# A nanobody against a DoxX-like protein, edit by edit

The target was a DoxX-like family protein from Mycobacteriales: MATLIDARAAAASRRRIIGYWVTTVLLAAEMLLGGTWGILRIPYARDMMQHLGYPDYFPVLLGVWYTLGGIALLAPGFPRLKEWAYAGATFVYTGAIVSHLAVDDHVRMVVAPLFFLALTCTSWALRPPSRRLAAAR

The starting nanobody was: QVQLVESGGGLVQAGGSLRLSCAASGSIDDDYHMGWYRQAPGKQRELVAAITPKGRTKYADSVKGRFTISRDNAKNTVYLQMNSLKPGDTAVYYCNLINYPPPFGPFYWGQGTQVTVSS

The two are predicted to dock like this:
Amino acid sequence: MATLIDARAAAASRRRIIGYWVTTVLLAAEMLLGGTWGILRIPYARDMMQHLGYPDYFPVLLGVWYTLGGIALLAPGFPRLKEWAYAGATFVYTGAIVSHLAVDDHVRMVVAPLFFLALTCTSWALRPPSRRLAAAR
Amino acid sequence: QVQLVESGGGLVQAGGSLRLSCAASGSIDDDYHMGWYRQAPGKQRELVAAITPKGRTKYADSVKGRFTISRDNAKNTVYLQMNSLKPGDTAVYYCNLINYPPPFGPFYWGQGTQVTVSS
């Protein structure tokens, strides 16, 4: 017979798994779509990168890394590679925030990168054991 | 929602000067960027000059020292003073405004004004 404590533990574990996958799918979708748009140099991506002061090759360069990162986050296994992908995403979104502030953009331009930074941190924190590095030996 | 009207283009001899104007109207935030891009035939549109809400400016390397961007916030107007014009400056010049971001992007564009520099 399950106790009330057992039922609460099961519900908490389910919320963690749901939270992990919701945040990870949203983050990976943004990385894969944004990466593709950067590689293709769609007008918005090109114009935004020029506005932020980055050279013409940068949307493609960033787009390739973005796409690889999104794939790494979704792939089964590879916990060390996932750590690198999360670090890269963190640098991209914090870099986006700094870039917008550096060109005197309105502070509301940092809302999207802050949101995806929060997704990055949440996805990383909620990883199931199969997707984490082993605890310190 | 935001409308941009460019003026001041035309034909000029090499070494001459032109002053482009771009007046913005409509629903414009207090903190907007304005700038000038240009597109020569067969080439992609490139940034020429931009000015931030705080008045900081940036220029393409090919126009530094020759072009000056300025703004009149009371009239929501940006100016591009183009001096020492070269035939390579021949292009359609587009005014750009960056406003409060909608879901896809905050970029507004004018219709363009032709600048032709003859040798």
């Amino acid at each position: 017979m399950a106790t009330l404590i057992d039922a609460r533990a099961a519900a908490a574990s389910r919320r963690r798994i749901i939270g992990y996958w919701v945040t990870t799918v949203l983050l990976a979708a943004e990385m894969l779509l944004g990466g593709t748009w950067g590689i293709l140099r769609i007008p918005y991506a090109r114009d935004m990168m020029q506005h932020l002061g980055y050279p013409d090759y940068f949307p493609v360069l960033l787009g390739v890394w973005y796409t690889l990162g999104g794939i790494a986050l979704l792939a089964p296994g590879f916990p060390r590679l996932k750590e690198w992908a999360y670090a890269g995403a963190t640098f991209v979104y914090t870099g986006a925030i700094v870039s917008h502030l550096a060109v005197d953009d309105h502070v509301r331009m940092v809302v999207a990168p802050l949101f995806f930074l929060a997704l990055t941190c949440t996805s990383w924190a909620l990883r199931p054991p199969s997707r984490r590095l082993a605890a310190a030996r | 929602q935001v409308q941009l009207v460019e003026s001041g283009g035309g034909l000029v001899q090499a070494g001459g000067s032109l002053r482009l104007s771009c007046a913005a109207s409509g629903s414009i935030d207090d903190d907007y960027h304005m700038g000038w891009y240009r597109q020569a035939p067969g080439k992609q549109r490139e940034l020429v000059a931009a000015i931030t809400p705080k008045g900081r400016t940036k220029y393409a390397d090919s126009v530094k020292g020759r072009f000056t961007i300025s703004r009149d916030n009371a009239k929501n107007t940006v100016y591009l003073q183009m001096n020492s014009l070269k035939p390579g400056d021949t292009a359609v010049y587009y005014c750009n405004l960056i406003n409060y971001p909608p879901p896809f992007g905050p970029f507004y564009w004018g219709q363009g004004t032709q600048v032709t520099v003859s040798s």

Residues are numbered sequentially along each chain, not by an antibody scheme. All structures and outcomes here were computed, so every change in binding is a prediction rather than a measurement.

## The site

The nanobody sat across two stretches of the target. One was helical and ran from Tyr44 to His51. The other, from Ala102 to Met109, included a loop carrying Asp104, Asp105 and His106.

The binder's CDR2 gathered Thr52, Lys54 and Arg56 around target Asp104, while its CDR1 reached Asp105, His106 and Arg108. From CDR3, Ile98 lay against target His51, Tyr100 against Arg108, and Phe107 against Tyr44, Asp47 and Met48.

## CDR1 and CDR2 at the acidic loop

The first mutant combined D31Q, H33L and T52Y, and ranked worse than the starting design. Binder Asp31 had rested on target His106, His33 had hydrogen-bonded to Asp105 and the nearby backbone, and Thr52 to Asp104. Leucine cannot make such side-chain bonds, and tyrosine may have been too bulky, but the mutant could not be placed reliably enough to tell.

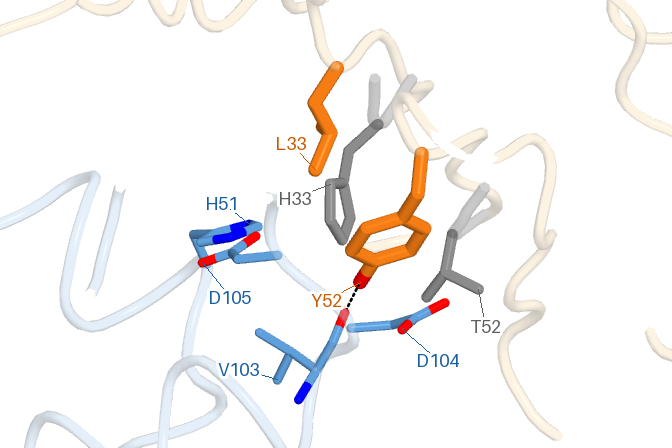
H33L and T52Y near target His51, Val103, Asp104 and Asp105, with old side chains in gray, new ones in orange and target residues in blue. Only one of the repeated predictions is pictured each time, with dashes for its possible hydrogen bonds; only those that persist from model to model count as bonds in the text.

D29H, H33I and T52N together also came out behind in the prediction. They removed the acid that paired binder position 29 with target Arg108 and again replaced both hydrogen-bonding residues at 33 and 52. The binding geometry was uncertain, leaving the cause open.

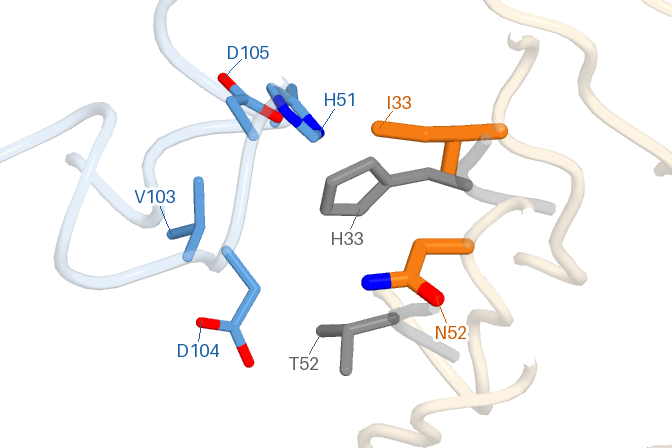
H33I and T52N beside target His51, Val103, Asp104 and Asp105.

## CDR2's basic residues and the start of CDR3

With K54R, K58R and Y100G, predicted binding was essentially unchanged, and the starting design stayed. The binder's new arginines took over the lysines' roles: a salt bridge to target Asp104 from position 54, and a bond to the His51 backbone from 58. Gly100 gave up most of the contact with target Arg108. Binder Asn99 picked up a hydrogen bond to that arginine while Thr52 lost its bond to Asp104, so gains and losses may have cancelled.

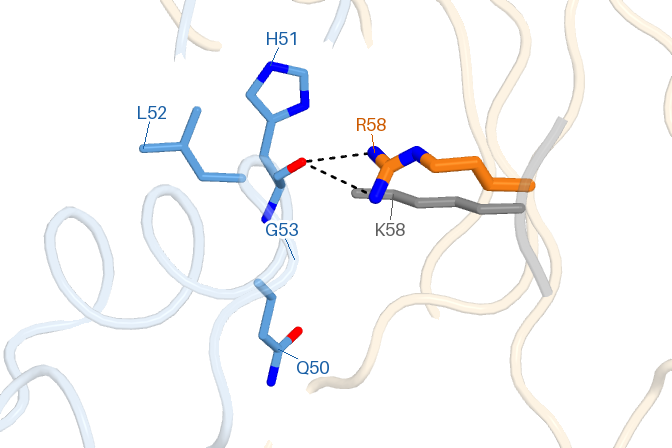
K58R beside target Gln50, His51, Leu52 and Gly53.

Pairing K58R with Y100F was predicted to boost binding, and this became the best design so far. Binder Arg58 kept the bond to the target's His51 backbone. Where Tyr100 had leaned on target Arg108, Phe100 settled against Asp105 and Met109. A ring without a hydroxyl plausibly suited the greasy methionine, although neither edit was tried alone.

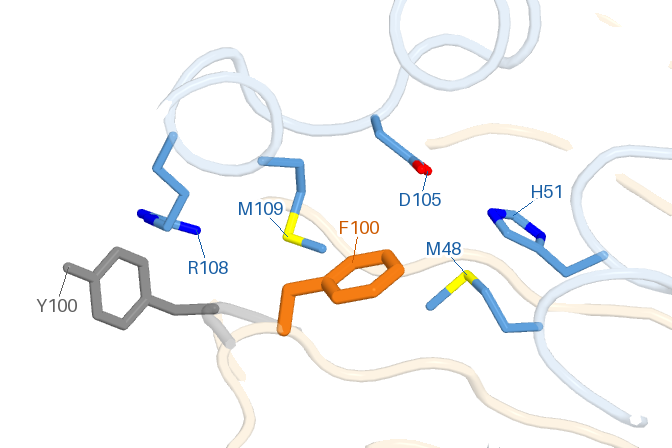
Y100F among target Met48, His51, Asp105, Arg108 and Met109.

Adding T52S, K54R and P101G ranked better again, and all three were carried forward. Binder Ser52 preserved threonine's hydrogen bond to target Asp104 with a smaller side chain. Lys54 had merely touched that aspartate in the best design so far, whereas Arg54 formed a salt bridge and bonded to its backbone too. Arginine's broad, donor-rich tip suits such a double role. Binder position 101 only grazed target Arg108, before and after.

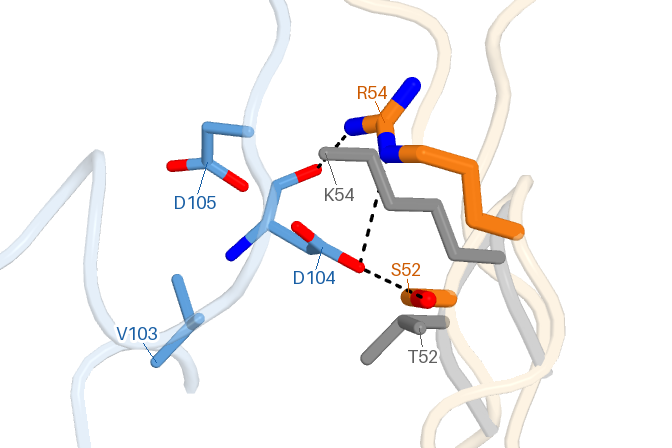
T52S and K54R next to target Val103, Asp104 and Asp105.

## The tip of CDR3

P102L with F104Y was predicted to be tolerated, with no advantage, and was not kept. Neither binder position held a lasting contact with the target in either form. Contacts appeared elsewhere, including a salt bridge from binder Asp31 to target Arg108, without moving the ranking.

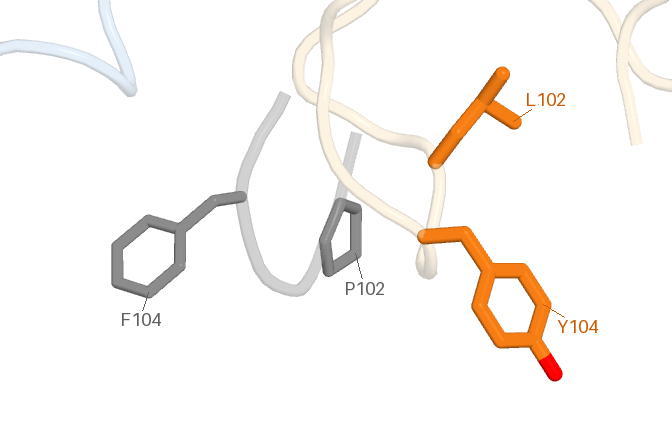
F104Y and P102L, with the old binder laid onto the new pose and no target residue close enough to draw.

## CDR2 and its neighbours

The mutant carrying D29E, S52R and R56L fell far behind in the prediction. Binder Glu29 did not keep the salt bridge to target Arg108. Arg52 and Leu56 both touched target Asp104, but without the former hydrogen bond and salt bridge, and binder Arg54 lost its hold on the backbone there. An arginine might seem ideal beside an aspartate, yet position 52 may have had too little room to aim one.

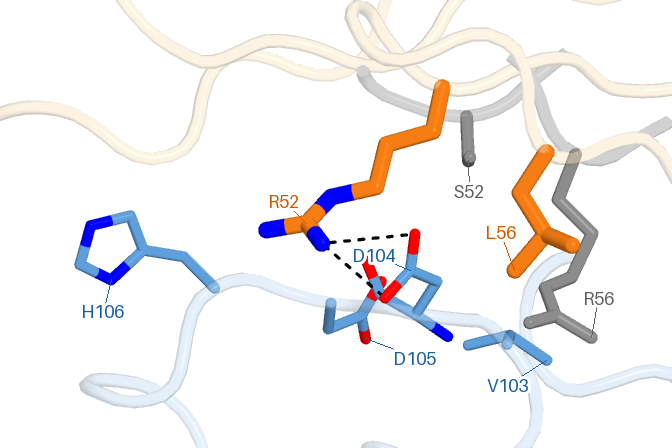
S52R and R56L along target Val103, Asp104, Asp105 and His106.

Predicted binding was reduced by P53D, R58G and F104W. Binder Asp53 put a negative charge close to target Asp104, where repulsion would be expected. Gly58 lost arginine's bond to the target's His51 backbone and its packing on Val103. Either could explain the decline, while binder Trp104 stayed clear of the target.

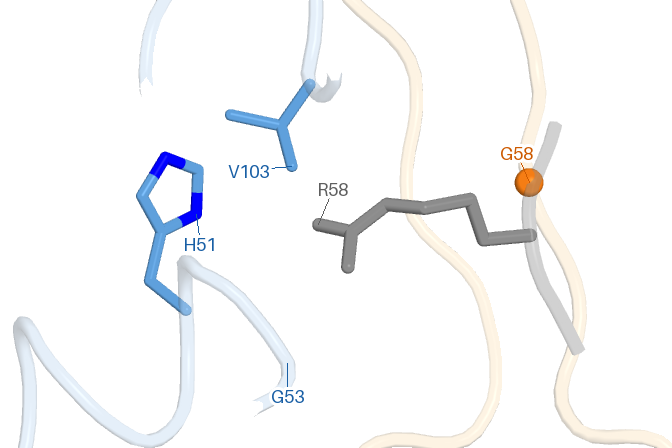
R58G near target His51, Gly53 and Val103.

D31S with S52I was predicted to be severely damaging. Binder Ser31 kept only faint contact with target His106. Ile52 still lay against target Asp104 but had no hydroxyl to offer it, and binder Arg54 again lost its backbone bond. As with S52R, a larger residue at 52 coincided with a disturbed hydrogen-bond network, suggesting a need for something small and polar.

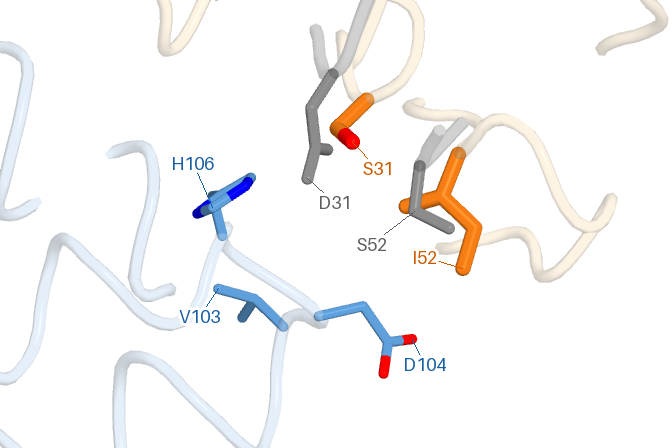
S52I and D31S with target Val103, Asp104 and His106.

D30S, H33A and P53I left the ranking about where it was, and were not adopted. Binder position 30 made no sustained contact either way. Ala33 surrendered histidine's contacts with target His51, Asp104 and Asp105, but Ile53 now packed on His106, and binder Asp31 hydrogen-bonded to it. These may have compensated. The histidine was evidently replaceable here, so its loss alone need not explain the earlier setbacks.

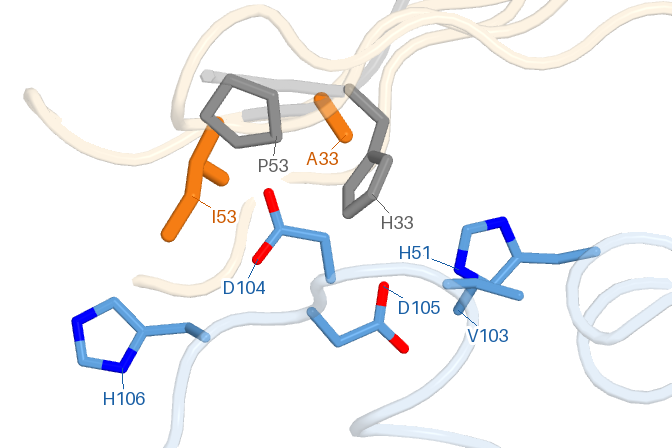
H33A and P53I facing target His51, Val103, Asp104, Asp105 and His106.

The pair R56L and I98L was predicted to be neutral, so the best design so far stood. Binder Leu56 traded the salt bridge with target Asp104 for packing on Val103 and Asp104, and Leu98 covered His51 as isoleucine had. A charge at 56 thus appeared optional, which pointed to S52R or D29E in the earlier mutant containing R56L.

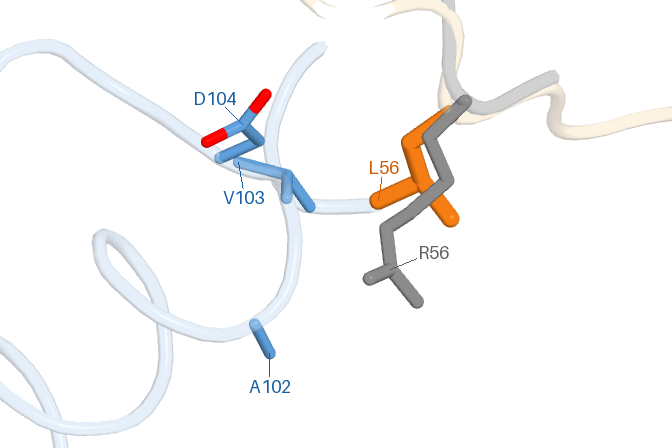
R56L against target Ala102, Val103 and Asp104.

## Around target His51 and Met109

A mutant with D31N, I98Q and G105L ranked far worse. Binder Asp31 had touched target His106, Ile98 had covered His51, and Gly105 had had no regular partner. No dependable model of the complex emerged. A polar glutamine may have suited the His51 contact poorly, or leucine may have strained CDR3 where glycine had allowed it to bend.

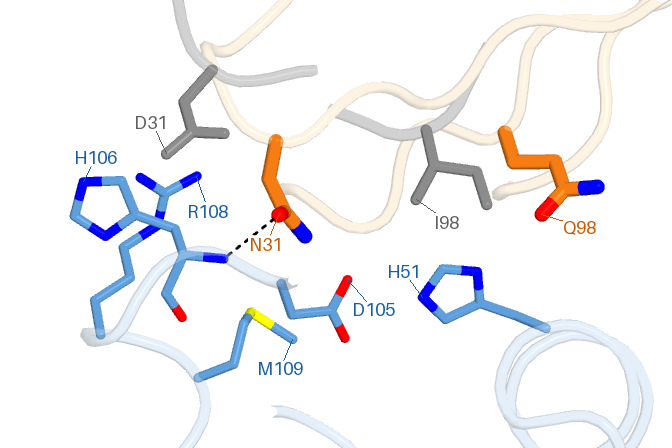
D31N and I98Q with target His51, Asp105, His106, Arg108 and Met109.

D31N, R58N and G101L were together predicted to diminish binding. Binder Asn31 still rested on target His106, and Leu101 only brushed Arg108, as glycine had. The clearest change was at binder position 58, where asparagine no longer reached the target's His51 backbone or Val103. This echoed R58G and suggested that length mattered there.

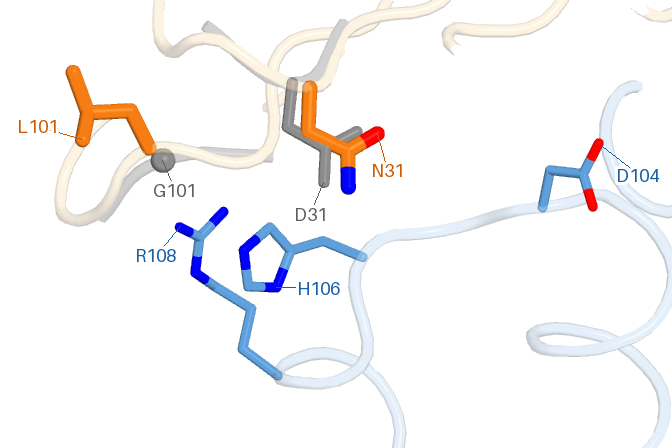
D31N and G101L near target Asp104, His106 and Arg108.

## CDR2 and CDR3 on either side of the loop

Predicted binding dropped sharply with S52D, R54F and F100W. Binder Ser52 and Arg54 had both bonded to target Asp104, and these edits put a like charge and a nonpolar ring in their places. Tryptophan also enlarged the ring that had fitted among target Met48, Asp105 and Met109. With no trustworthy placement of the mutant, its effect could not be separated from theirs.

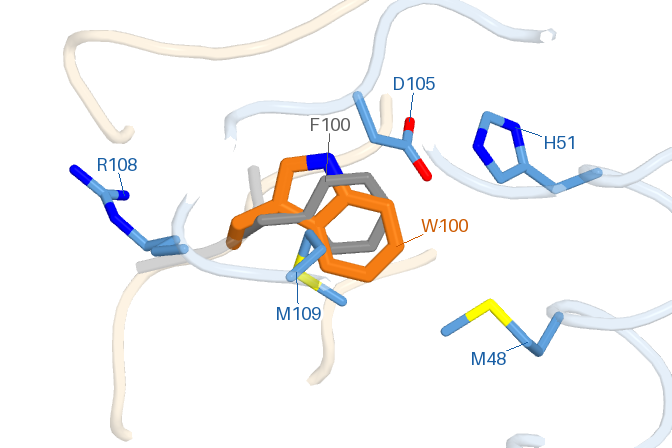
F100W among target Met48, His51, Asp105, Arg108 and Met109.

The combination P53S, R56K and G105A came out ahead in the prediction and became the best design so far. Binder Lys56 exchanged arginine's salt bridge for a hydrogen bond to the target's Ala102 backbone, while still lying against Asp104. Binder Ala105 reached target Met109, which glycine had not, and a methyl group is a natural partner for methionine. Ser53 had no lasting contact. The gain belonged to the set, though 56 and 105 offered the likeliest explanations.

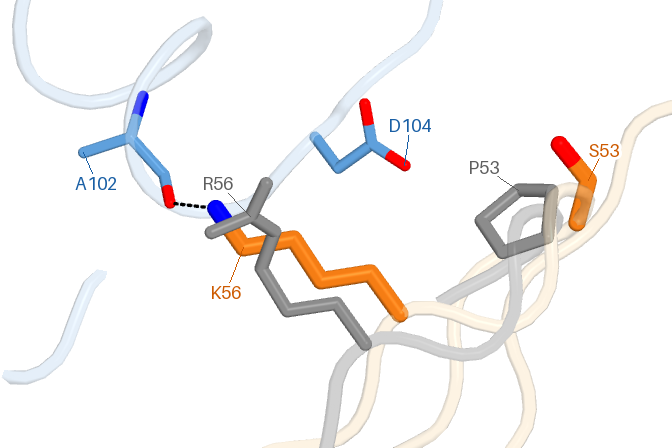
R56K and P53S beside target Ala102 and Asp104.

S52D, R54E and F100D ranked far worse. Binder Ser52 and Arg54 had bonded to target Asp104, and Phe100 had packed on Asp105, His106 and Met109. All were now acids, in positions that had faced an already acidic loop. Repulsion was a reasonable inference, but the prediction found no convincing arrangement in which to check it.

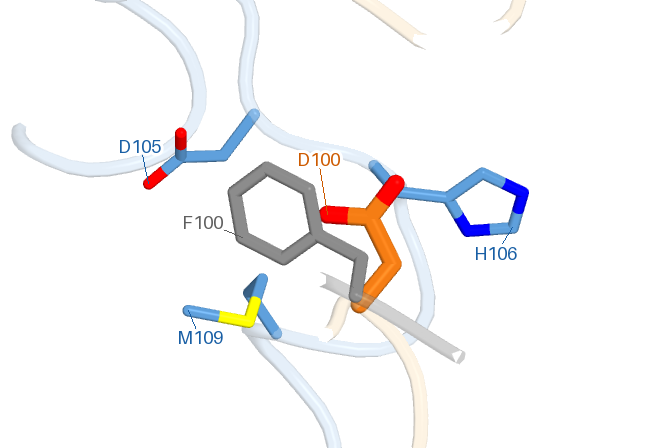
F100D next to target Asp105, His106 and Met109.

## CDR3 near target Tyr44

P103F and F104Y made no real difference to predicted binding and were left out. Binder position 103 stayed off the target. The backbone of binder Phe104 had hydrogen-bonded to target Tyr44, whereas Tyr104 hardly met it, at no apparent cost.

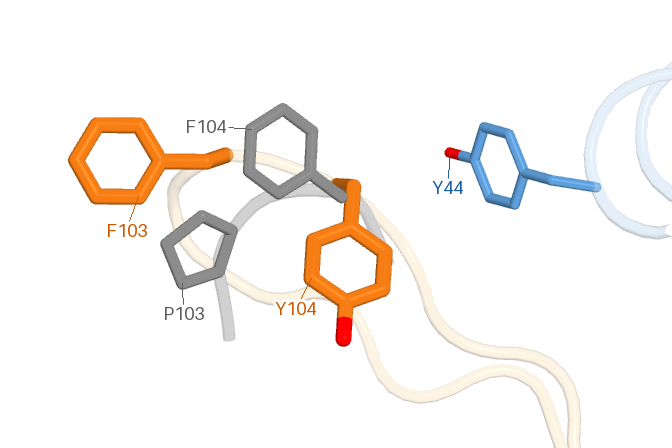
F104Y and P103F near target Tyr44.

## What this target wants from a binder

The best design overall carried T52S, P53S, K54R, R56K, K58R, Y100F, P101G and G105A. It ranked far better than the start, and its interface was predicted with confidence.

Its sequence was: QVQLVESGGGLVQAGGSLRLSCAASGSIDDDYHMGWYRQAPGKQRELVAAISSRGKTRYADSVKGRFTISRDNAKNTVYLQMNSLKPGDTAVYYCNLINFGPPFAPFYWGQGTQVTVSS

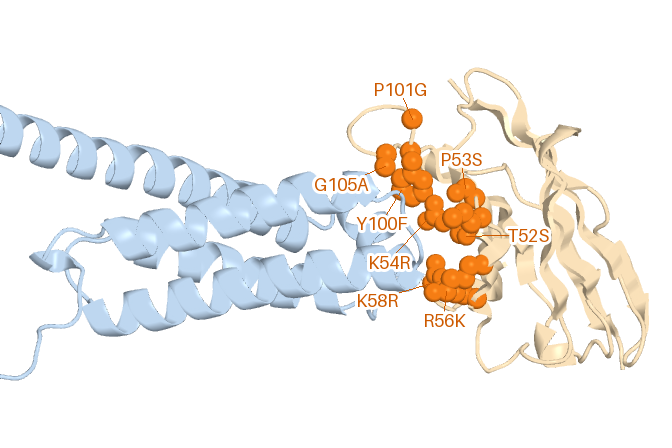
The whole final complex, with the target in pale blue, the binder in pale orange and side chains that differ from the start as orange spheres.

Edits always came in groups, so these preferences are inferences. Above all, the predictions favor hydrogen-bond donors around target Asp104: a small hydroxyl residue at binder position 52 and arginine at 54. Lysine served well at 56, though leucine was tolerated. Position 58 appears to need a long, basic side chain to reach the target's His51 backbone. Binder His33 bonded to Asp105 but could give way to alanine when other contacts formed.

Nonpolar contacts complete the interface. The predictions favor phenylalanine at binder position 100 and alanine at 105 against target Met109, and isoleucine or leucine at 98 against His51. Binder Phe107 on the target's helix and the framework's Arg45 and Trp109 at target Asp47 also contributed contacts, but were never varied.

The predictions argue against bulk at binder position 52, short side chains at 58, and acids at 52, 53, 54 or 100, near the target's aspartates. Larger side chains at binder positions 102 to 104 brought no predicted gain.